The target is a MarR-type helix-turn-helix protein from Leuconostoc. The binder, a nanobody, meets it at the end of a helix, the loop that follows, and nearby helices and strands. Every structure and binding outcome described here is computed, not measured.

Target sequence: MDKIEKLRYLTKAVDLEGEKQFAQLLSSEDITPTQNEVLKILDRYGSLSISEVGDLLICGSDNPSRVVQRLLLKNLIIKEKNGSDSRKTNLVLTELGKQTLNKTTIIENQFNHQIAQNFENTIAIDKLIDIFTKQISGSKTLQQISTREL

Starting nanobody: QVQLVESVGGLVQPGDSLRLSCAASGPTGRIFITAWFRQVPGKEREFVSHININGRTEYADSVEGRFTISRDSAKRTVYLQMNTLAPEDTAAYYCAAMDRLRLYLRRPENYDSWGQGTLVTVSS

Predicted complex (target, then binder):
């Protein structure tokens, strides 16, 4: 019982402290974690509407239009018309956006490597993934992870 | 509707390489994703690899590092280079095209056009 409560608080702390650390690493590229996630989503799909981007964001941005607007102002993404429906607007990466994502991918890989070192010869990561997946079974967030095939 | 034709597969030895091609013909409309799937008789089609409209590639864990998907846009052809083939790679290989974007990219039911399939056999 006290171990489960401790685990709950440690899990929350790992998320909070991890986000701070990742955000600090990304600041060298003038990118927030949520902005980076938008770049990653657009890279994978090629072209998406604002609503489709919002549906895929796991980091919980309640206002995908605000994040998208900041990326537009930075010229990391641009709007294009949906070819079959001129009233629909899609988002695509610019060349600067692709170049920025290449750099932030290196940063994210470094961050993930630091995390992986904590599991070195201690816990099978797949087992932990299974446990977490079961704990959030049926959630919208798990559906978003599944849609992105993470 | 786009027509897809795979190259002839083959019988190879373990450790061999084989290159499949998938040539598109018909309407020149936008294709968001071209993918390879494979199927062992009695099992469901399994994702192998895809390439998006911008050239970004993804691979199933079982083939990553051994297989390479690529595209020649001038020839409207997508290739699958299969290296270090093993008996577990024996399957019918299918190319597929997604000309209406759907968000589950590894699900066969989200692909609009399919090739006839080509058999690759790796001897055991």
């Amino acid at each position: 019982m006290d171990k489960i409560e401790k685990l709950r608080y440690l899990t929350k702390a790992v998320d909070l402290e991890g986000e701070k650390q990742f955000a600090q690493l990304l600041s060298s590229e003038d990118i927030t974690p949520t902005q980076n996630e938008v770049l990653k989503i657009l890279d994978r799909y090629g072209s998406l509407s604002i609503s489709e981007v919002g549906d895929l964001l796991i980091c919980g941005s309640d206002n995908p239009s605000r994040v998208v607007q900041r990326l537009l102002l930075k010229n990391l993404i641009i709007k294009e018309k949906n070819g079959s429906d001129s009233r629909k607007t899609n988002l695509v990466l610019t060349e600067l956006g692709k170049q920025t994502l290449n750099k932030t991918t290196i940063i994210e890989n470094q961050f993930n490597h630091q995390i992986a070192q904590n599991f070195e010869n201690t816990i099978a990561i797949d087992k932990l993934i299974d446990i977490f997946t079961k704990q959030i079974s049926g959630s919208k967030t798990l559906q978003q992870i599944s849609t992105r095939e993470l | 509707q786009v027509q897809l034709v795979e190259s002839v597969g083959g019988l190879v030895q373990p450790g061999d390489s084989l290159r499949l091609s998938c040539a598109a013909s018909g309407p020149t409309g936008r294709i968001f994703i071209t993918a390879w799937f494979r199927q062992v008789p009695g099992k469901e089609r399994e994702f192998v690899s895809h390439i998006n409209i911008n050239g970004r590639t993804e691979y199933a864990d079982s083939v990553e590092g051994r297989f390479t998907i690529s595209r020649d846009s001038a020839k409207r052809t997508v290739y699958l280079q299969m290296n270090t083939l093993a008996p577990e790679d024996t399957a019918a290989y299918y190319c597929a095209a997604m000309d209406r974007l759907r968000l589950y990219l590894r699900r066969p039911e989200n692909y609009d056009s399919w090739g006839q399939g080509t058999l690759v056999t790796v001897s055991s």

The site centers on target residues Leu42 to Leu48, flanked by Leu56, Glu80, Lys98 and the C-terminal stretch from Ser146 to Glu149. Numbering is sequential along each chain, not an antibody scheme. Each mutant changes the nanobody and is compared with the working design, the best one so far.

L103I/L105H/R106F alters CDR3. Leu103 packs against target Tyr45, Leu56 and Thr147, with a backbone hydrogen bond to Tyr45. Leu105 rests on target Arg44 and Tyr45, and Arg106 forms a salt bridge with target Glu149. The mutant ranks far lower and has no reliable pose. Disturbing the hydrophobic cover over Tyr45 while removing a charge pair may be responsible.

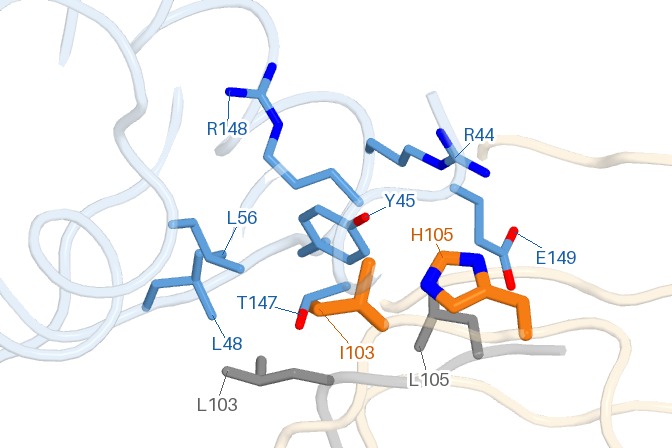
L103I and L105H near target Arg44, Tyr45, Leu56 and Thr147, with old side chains gray, new ones orange and target residues blue. Throughout, dashed lines are the polar contacts of just the one model drawn; the text counts only contacts that most of the models share.

In N52G/E58D, both changes fall in CDR2, where Asn52 hydrogen-bonds to the backbone of target Asp43 and Arg44, and Glu58 pairs with the Arg44 side chain. Predicted affinity is lower. The binding geometry becomes uncertain, but glycine has no amide to offer the backbone, and the shorter aspartate may not reach Arg44.

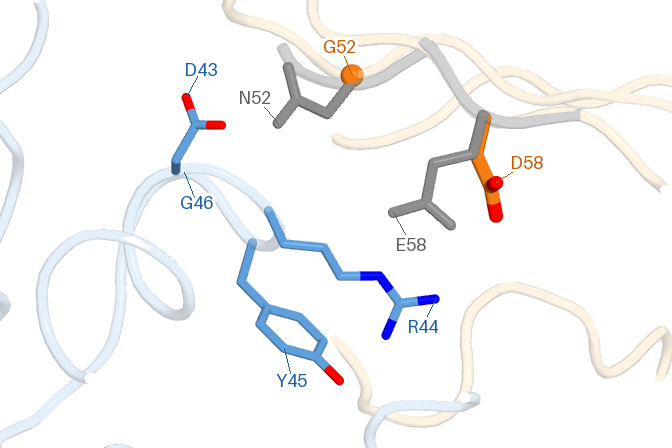
N52G and E58D, laid onto the working design's pose, near target Asp43 to Gly46.

R56E reverses a CDR2 charge. Arg56 lies against target Asp43 and Arg44, forming a salt bridge with the former despite the like charge of the latter. The change is predicted to be very damaging, and no dependable pose emerges. Glutamate probably turns the attraction to Asp43 into repulsion, which any pairing with Arg44 fails to offset.

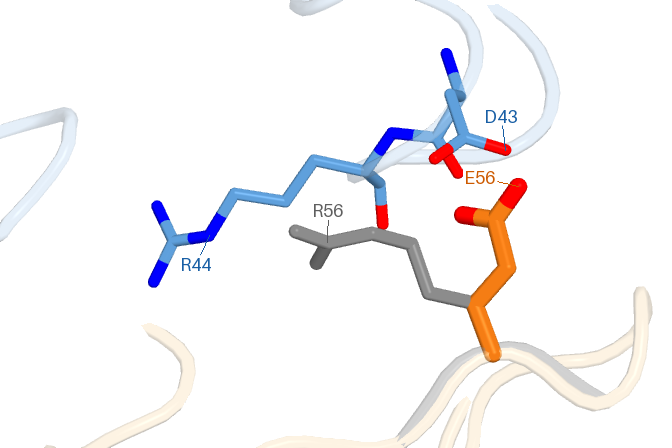
R56E, laid onto the working design's pose, beside target Asp43 and Arg44.

R30Q replaces the CDR1 arginine that forms a salt bridge with target Glu80. By the model, this mutant is less likely to bind. Its placement is uncertain, but neutral glutamine cannot keep the charge pair, which suggests that the pair helps anchor the loop.

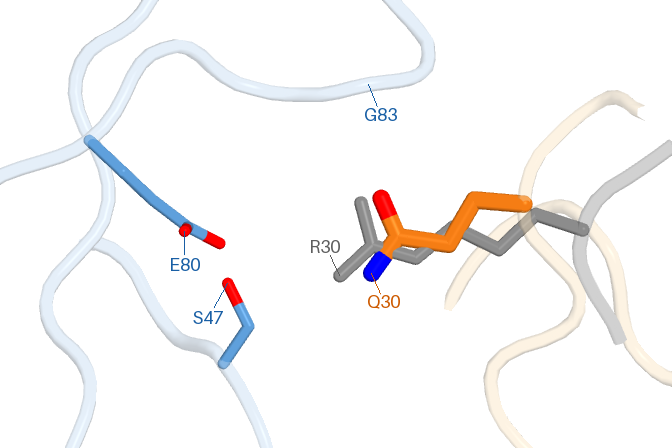
R30Q near target Ser47, Glu80 and Gly83.

L103M/Y104Q changes Leu103, on its hydrophobic patch, and Tyr104, which packs against target Ser146 and Thr147 and hydrogen-bonds to the threonine. The pair is predicted to destabilize the complex greatly. With no trustworthy pose, one can only infer that these flexible side chains fit the surface less well.

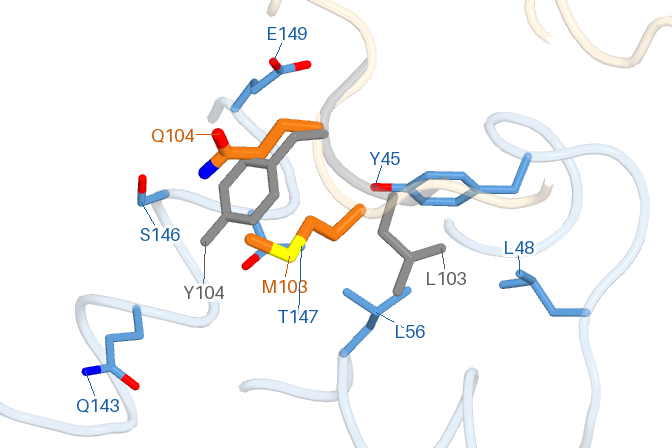
L103M and Y104Q, laid onto the working design's pose, near target Tyr45, Leu56, Ser146 and Thr147.

R30Y/R106E substitutes the arginines paired with target Glu80 and Glu149, respectively. Predicted affinity is much lower, and the model settles on no clear pose. Neither salt bridge can survive, and the new Glu106 may also repel target Glu149.

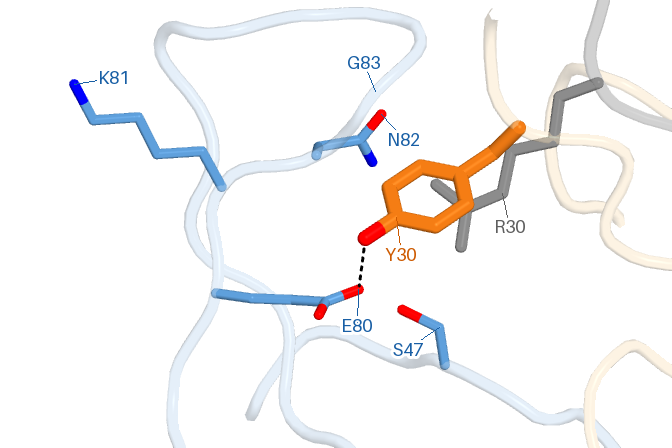
R30Y near target Ser47 and Glu80 to Gly83.

N54W/R56N/R106K changes CDR2's Asn54, which only grazes target Gly46 and Lys98, along with the arginines paired with target Asp43 and Glu149. It ranks far lower, without a credible pose. Losing the charge opposite Asp43 is a plausible cause, though the bulky tryptophan or the lysine could also contribute.

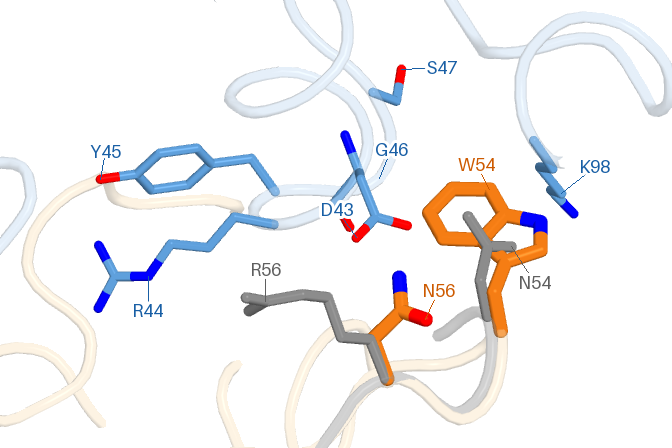
N54W and R56N, laid onto the working design's pose, near target Asp43 to Ser47 and Lys98.

H50Q/L101N/L103Y combines a change at CDR2's His50, which has no steady target contact, with two in CDR3. Leu101 brushes target Tyr45, Ser47 and Leu48, while Leu103 packs against Tyr45, Leu56 and Thr147. The mutant is more likely to bind, by the model, and becomes the working design.

Gln50 still makes no steady contact. Asn101 hydrogen-bonds to the backbone of target Ser47 and packs against Leu48. Tyr103 keeps the backbone bond to target Tyr45 and the packing on Leu56 and Thr147, while reaching Glu52 and hydrogen-bonding to Asp55. Elsewhere, binder Phe32 settles on target Ser47, and binder Asn54 bonds to the backbone of target Leu42 and Asp43. Tyrosine seems suited to a greasy patch with an acidic rim, although no single change can be credited.

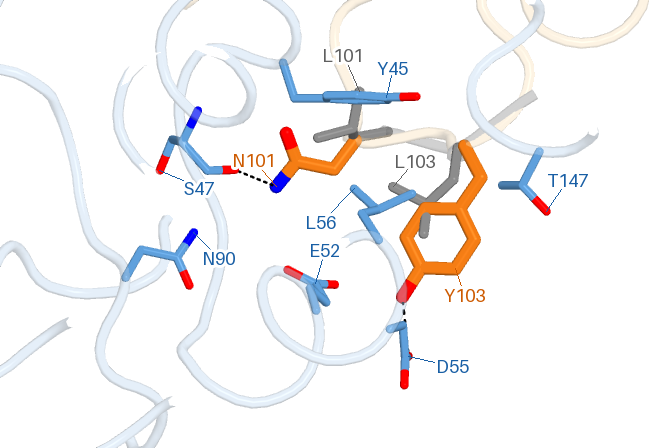
L103Y and L101N near target Tyr45, Ser47, Glu52, Asp55, Leu56 and Thr147.

F32I/N54H/Y104D spans all three CDRs. Phe32 rests on target Ser47, Asn54 hydrogen-bonds to target Lys98 and the Leu42 and Asp43 backbone, and Tyr104 packs against target Thr147. The combination is predicted to be strongly damaging.

Ile32 hardly reaches the target. His54 packs broadly and bonds to the backbone of target Gly46, but gives up the asparagine's hydrogen bonds. Asp104 sits near the like charge of target Glu149. Binder Arg30 also loses its salt bridge, and Tyr103 its bonds to target Tyr45 and Asp55. The added packing apparently cannot repay these polar losses.

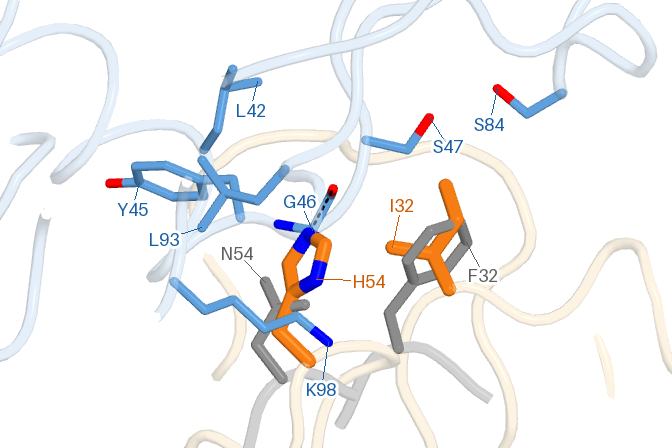
N54H and F32I near target Leu42, Tyr45, Gly46, Ser47 and Lys98.

N54D/Y104I again changes the asparagine bonded to the target's helix end and the tyrosine resting on target Thr147. Predicted affinity falls sharply, and the pose is unresolved. Aspartate cannot donate hydrogen bonds to backbone carbonyls as asparagine can, and isoleucine offers nothing polar to target Ser146 or Thr147; either could matter.

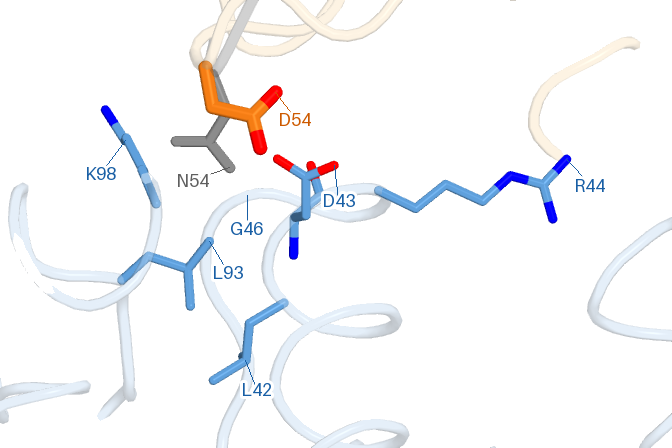
N54D, laid onto the working design's pose, near target Leu42, Asp43, Gly46 and Lys98.

F32N/Y104R replaces the aromatic rings lying on target Ser47 and Thr147, respectively. It is predicted to stabilize the complex and is carried forward.

Asn32 hydrogen-bonds to the backbone of target Tyr45 and Ser47 and packs against Gly46 and Ser47, while Arg104 bonds to target Ser146. Binder Asn101 moves its backbone contact from target Ser47 to Tyr45. Binder Asn54 trades its bond to target Asp43 for a backbone bond with Lys98, and Tyr103 loses its bond to target Tyr45. A small amide probably suits this exposed backbone better than a ring, though the arginine may share the credit.

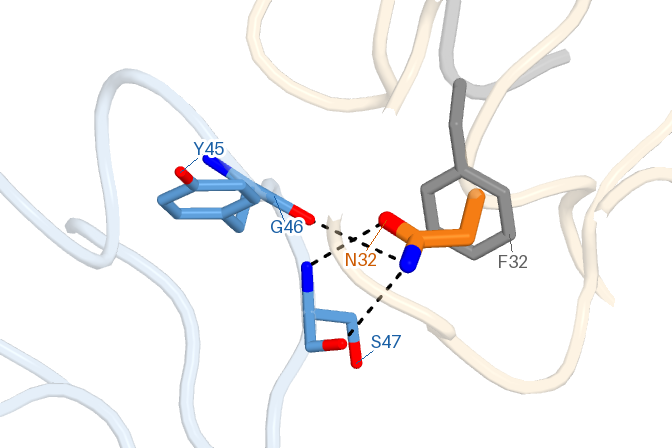
F32N beside target Tyr45, Gly46 and Ser47.

D99I changes a CDR3 aspartate that makes only glancing contact with target Ser84. The mutant ranks higher and becomes the working design. Ile99 is just as peripheral, so its own contacts do not explain the gain. The effect may be indirect, through the shape of the loops: binder Ile53 now packs against target Ser47 and Val92, and Asn101 returns from target Tyr45 to the Ser47 backbone.

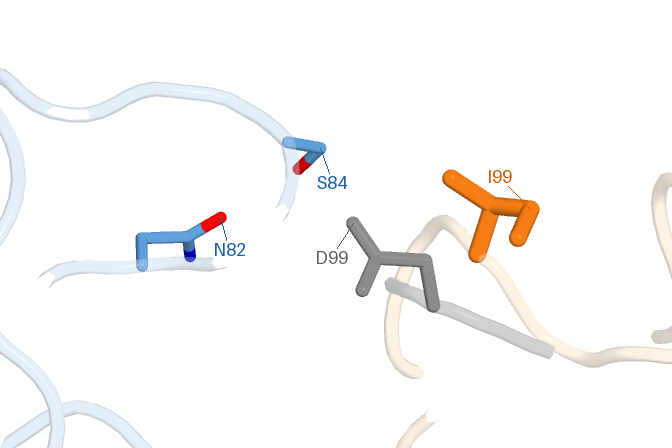
D99I near target Asn82 and Ser84.

T28D/G29S alters CDR1 at Thr28 and Gly29, neither of which steadily touches the target. The pair is predicted to be tolerated, with about the same rank, and is not kept. The new residues also stay clear of the target, which probably explains the lack of effect.

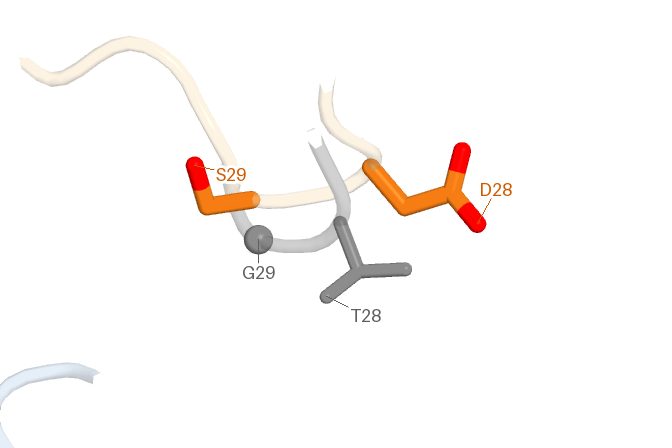
T28D and G29S, with no target residue close enough to draw.

T57A trims a CDR2 threonine with no steady target contact. Predicted affinity is essentially unchanged, and the working design stays. Ala57 makes no steady contact either. Nearby shifts seem to balance out: binder Asn54 swaps its backbone bond with target Lys98 for a bond to Asp43, Ile53 leaves target Val92, and Arg106 moves away from the like charge of target Arg44.

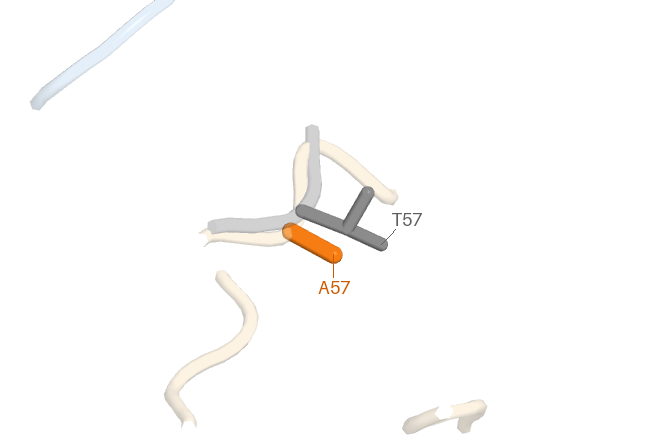
T57A, with no target residue near enough to be shown.

N32V/R56K changes the asparagine bonded to the backbone of target Tyr45 and Ser47, and the arginine paired with target Asp43. By the model, the mutant is much less likely to bind. Lys56 keeps the salt bridge and packing, but Val32 has no steady contact. Binder Arg30 loses target Glu80, and Ile53 lifts off target Ser47 and Val92. The missing amide at position 32 is the likelier cause, though the lysine is not tested alone.

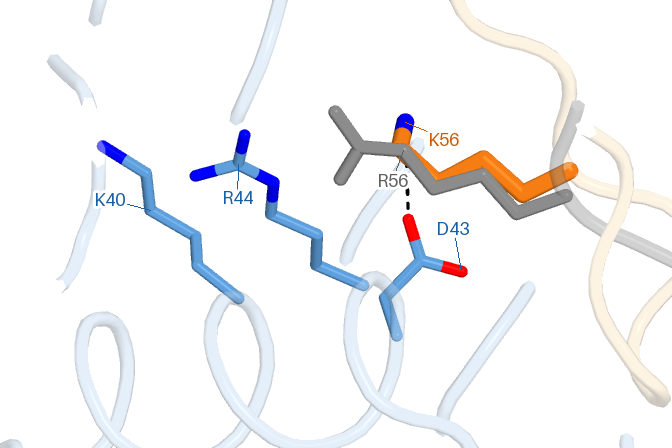
R56K near target Lys40, Asp43 and Arg44.

The best design overall carries H50Q/L101N/L103Y, F32N/Y104R and D99I. It ranks far higher than the starting nanobody, and its interface is predicted with confidence.

Final nanobody: QVQLVESVGGLVQPGDSLRLSCAASGPTGRINITAWFRQVPGKEREFVSQININGRTEYADSVEGRFTISRDSAKRTVYLQMNTLAPEDTAAYYCAAMIRNRYRLRRPENYDSWGQGTLVTVSS

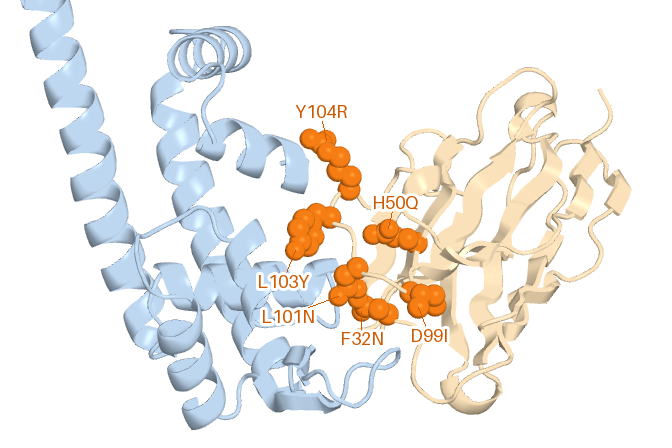
The final complex, with the target pale blue, the binder pale orange and side chains that differ from the start as orange spheres.

The predictions favor a binder that hydrogen-bonds to the target's exposed backbone from Leu42 to Ser47, using small amides: asparagines at binder positions 32, 52, 54 and 101. Around these they favor complementary charges, with binder Arg30 facing target Glu80, Arg56 facing Asp43, and Glu58 facing Arg44. In CDR3, the favored arrangement has Tyr103 covering target Leu56 and Thr147 while bonding to Asp55, Arg104 bonding to target Ser146, and Leu105 resting on target Tyr45. Isoleucine is preferred over aspartate at binder position 99, apparently for indirect reasons, while positions 28, 29 and 57 tolerate the changes tried.

The clearest things to avoid, by the model, are an acid at binder position 56 and the loss of the charge at 30. On weaker evidence from combined changes, the predictions also disfavor branched hydrophobic residues at 32, replacing Asn54, and acids at 104 or 106 near target Glu149.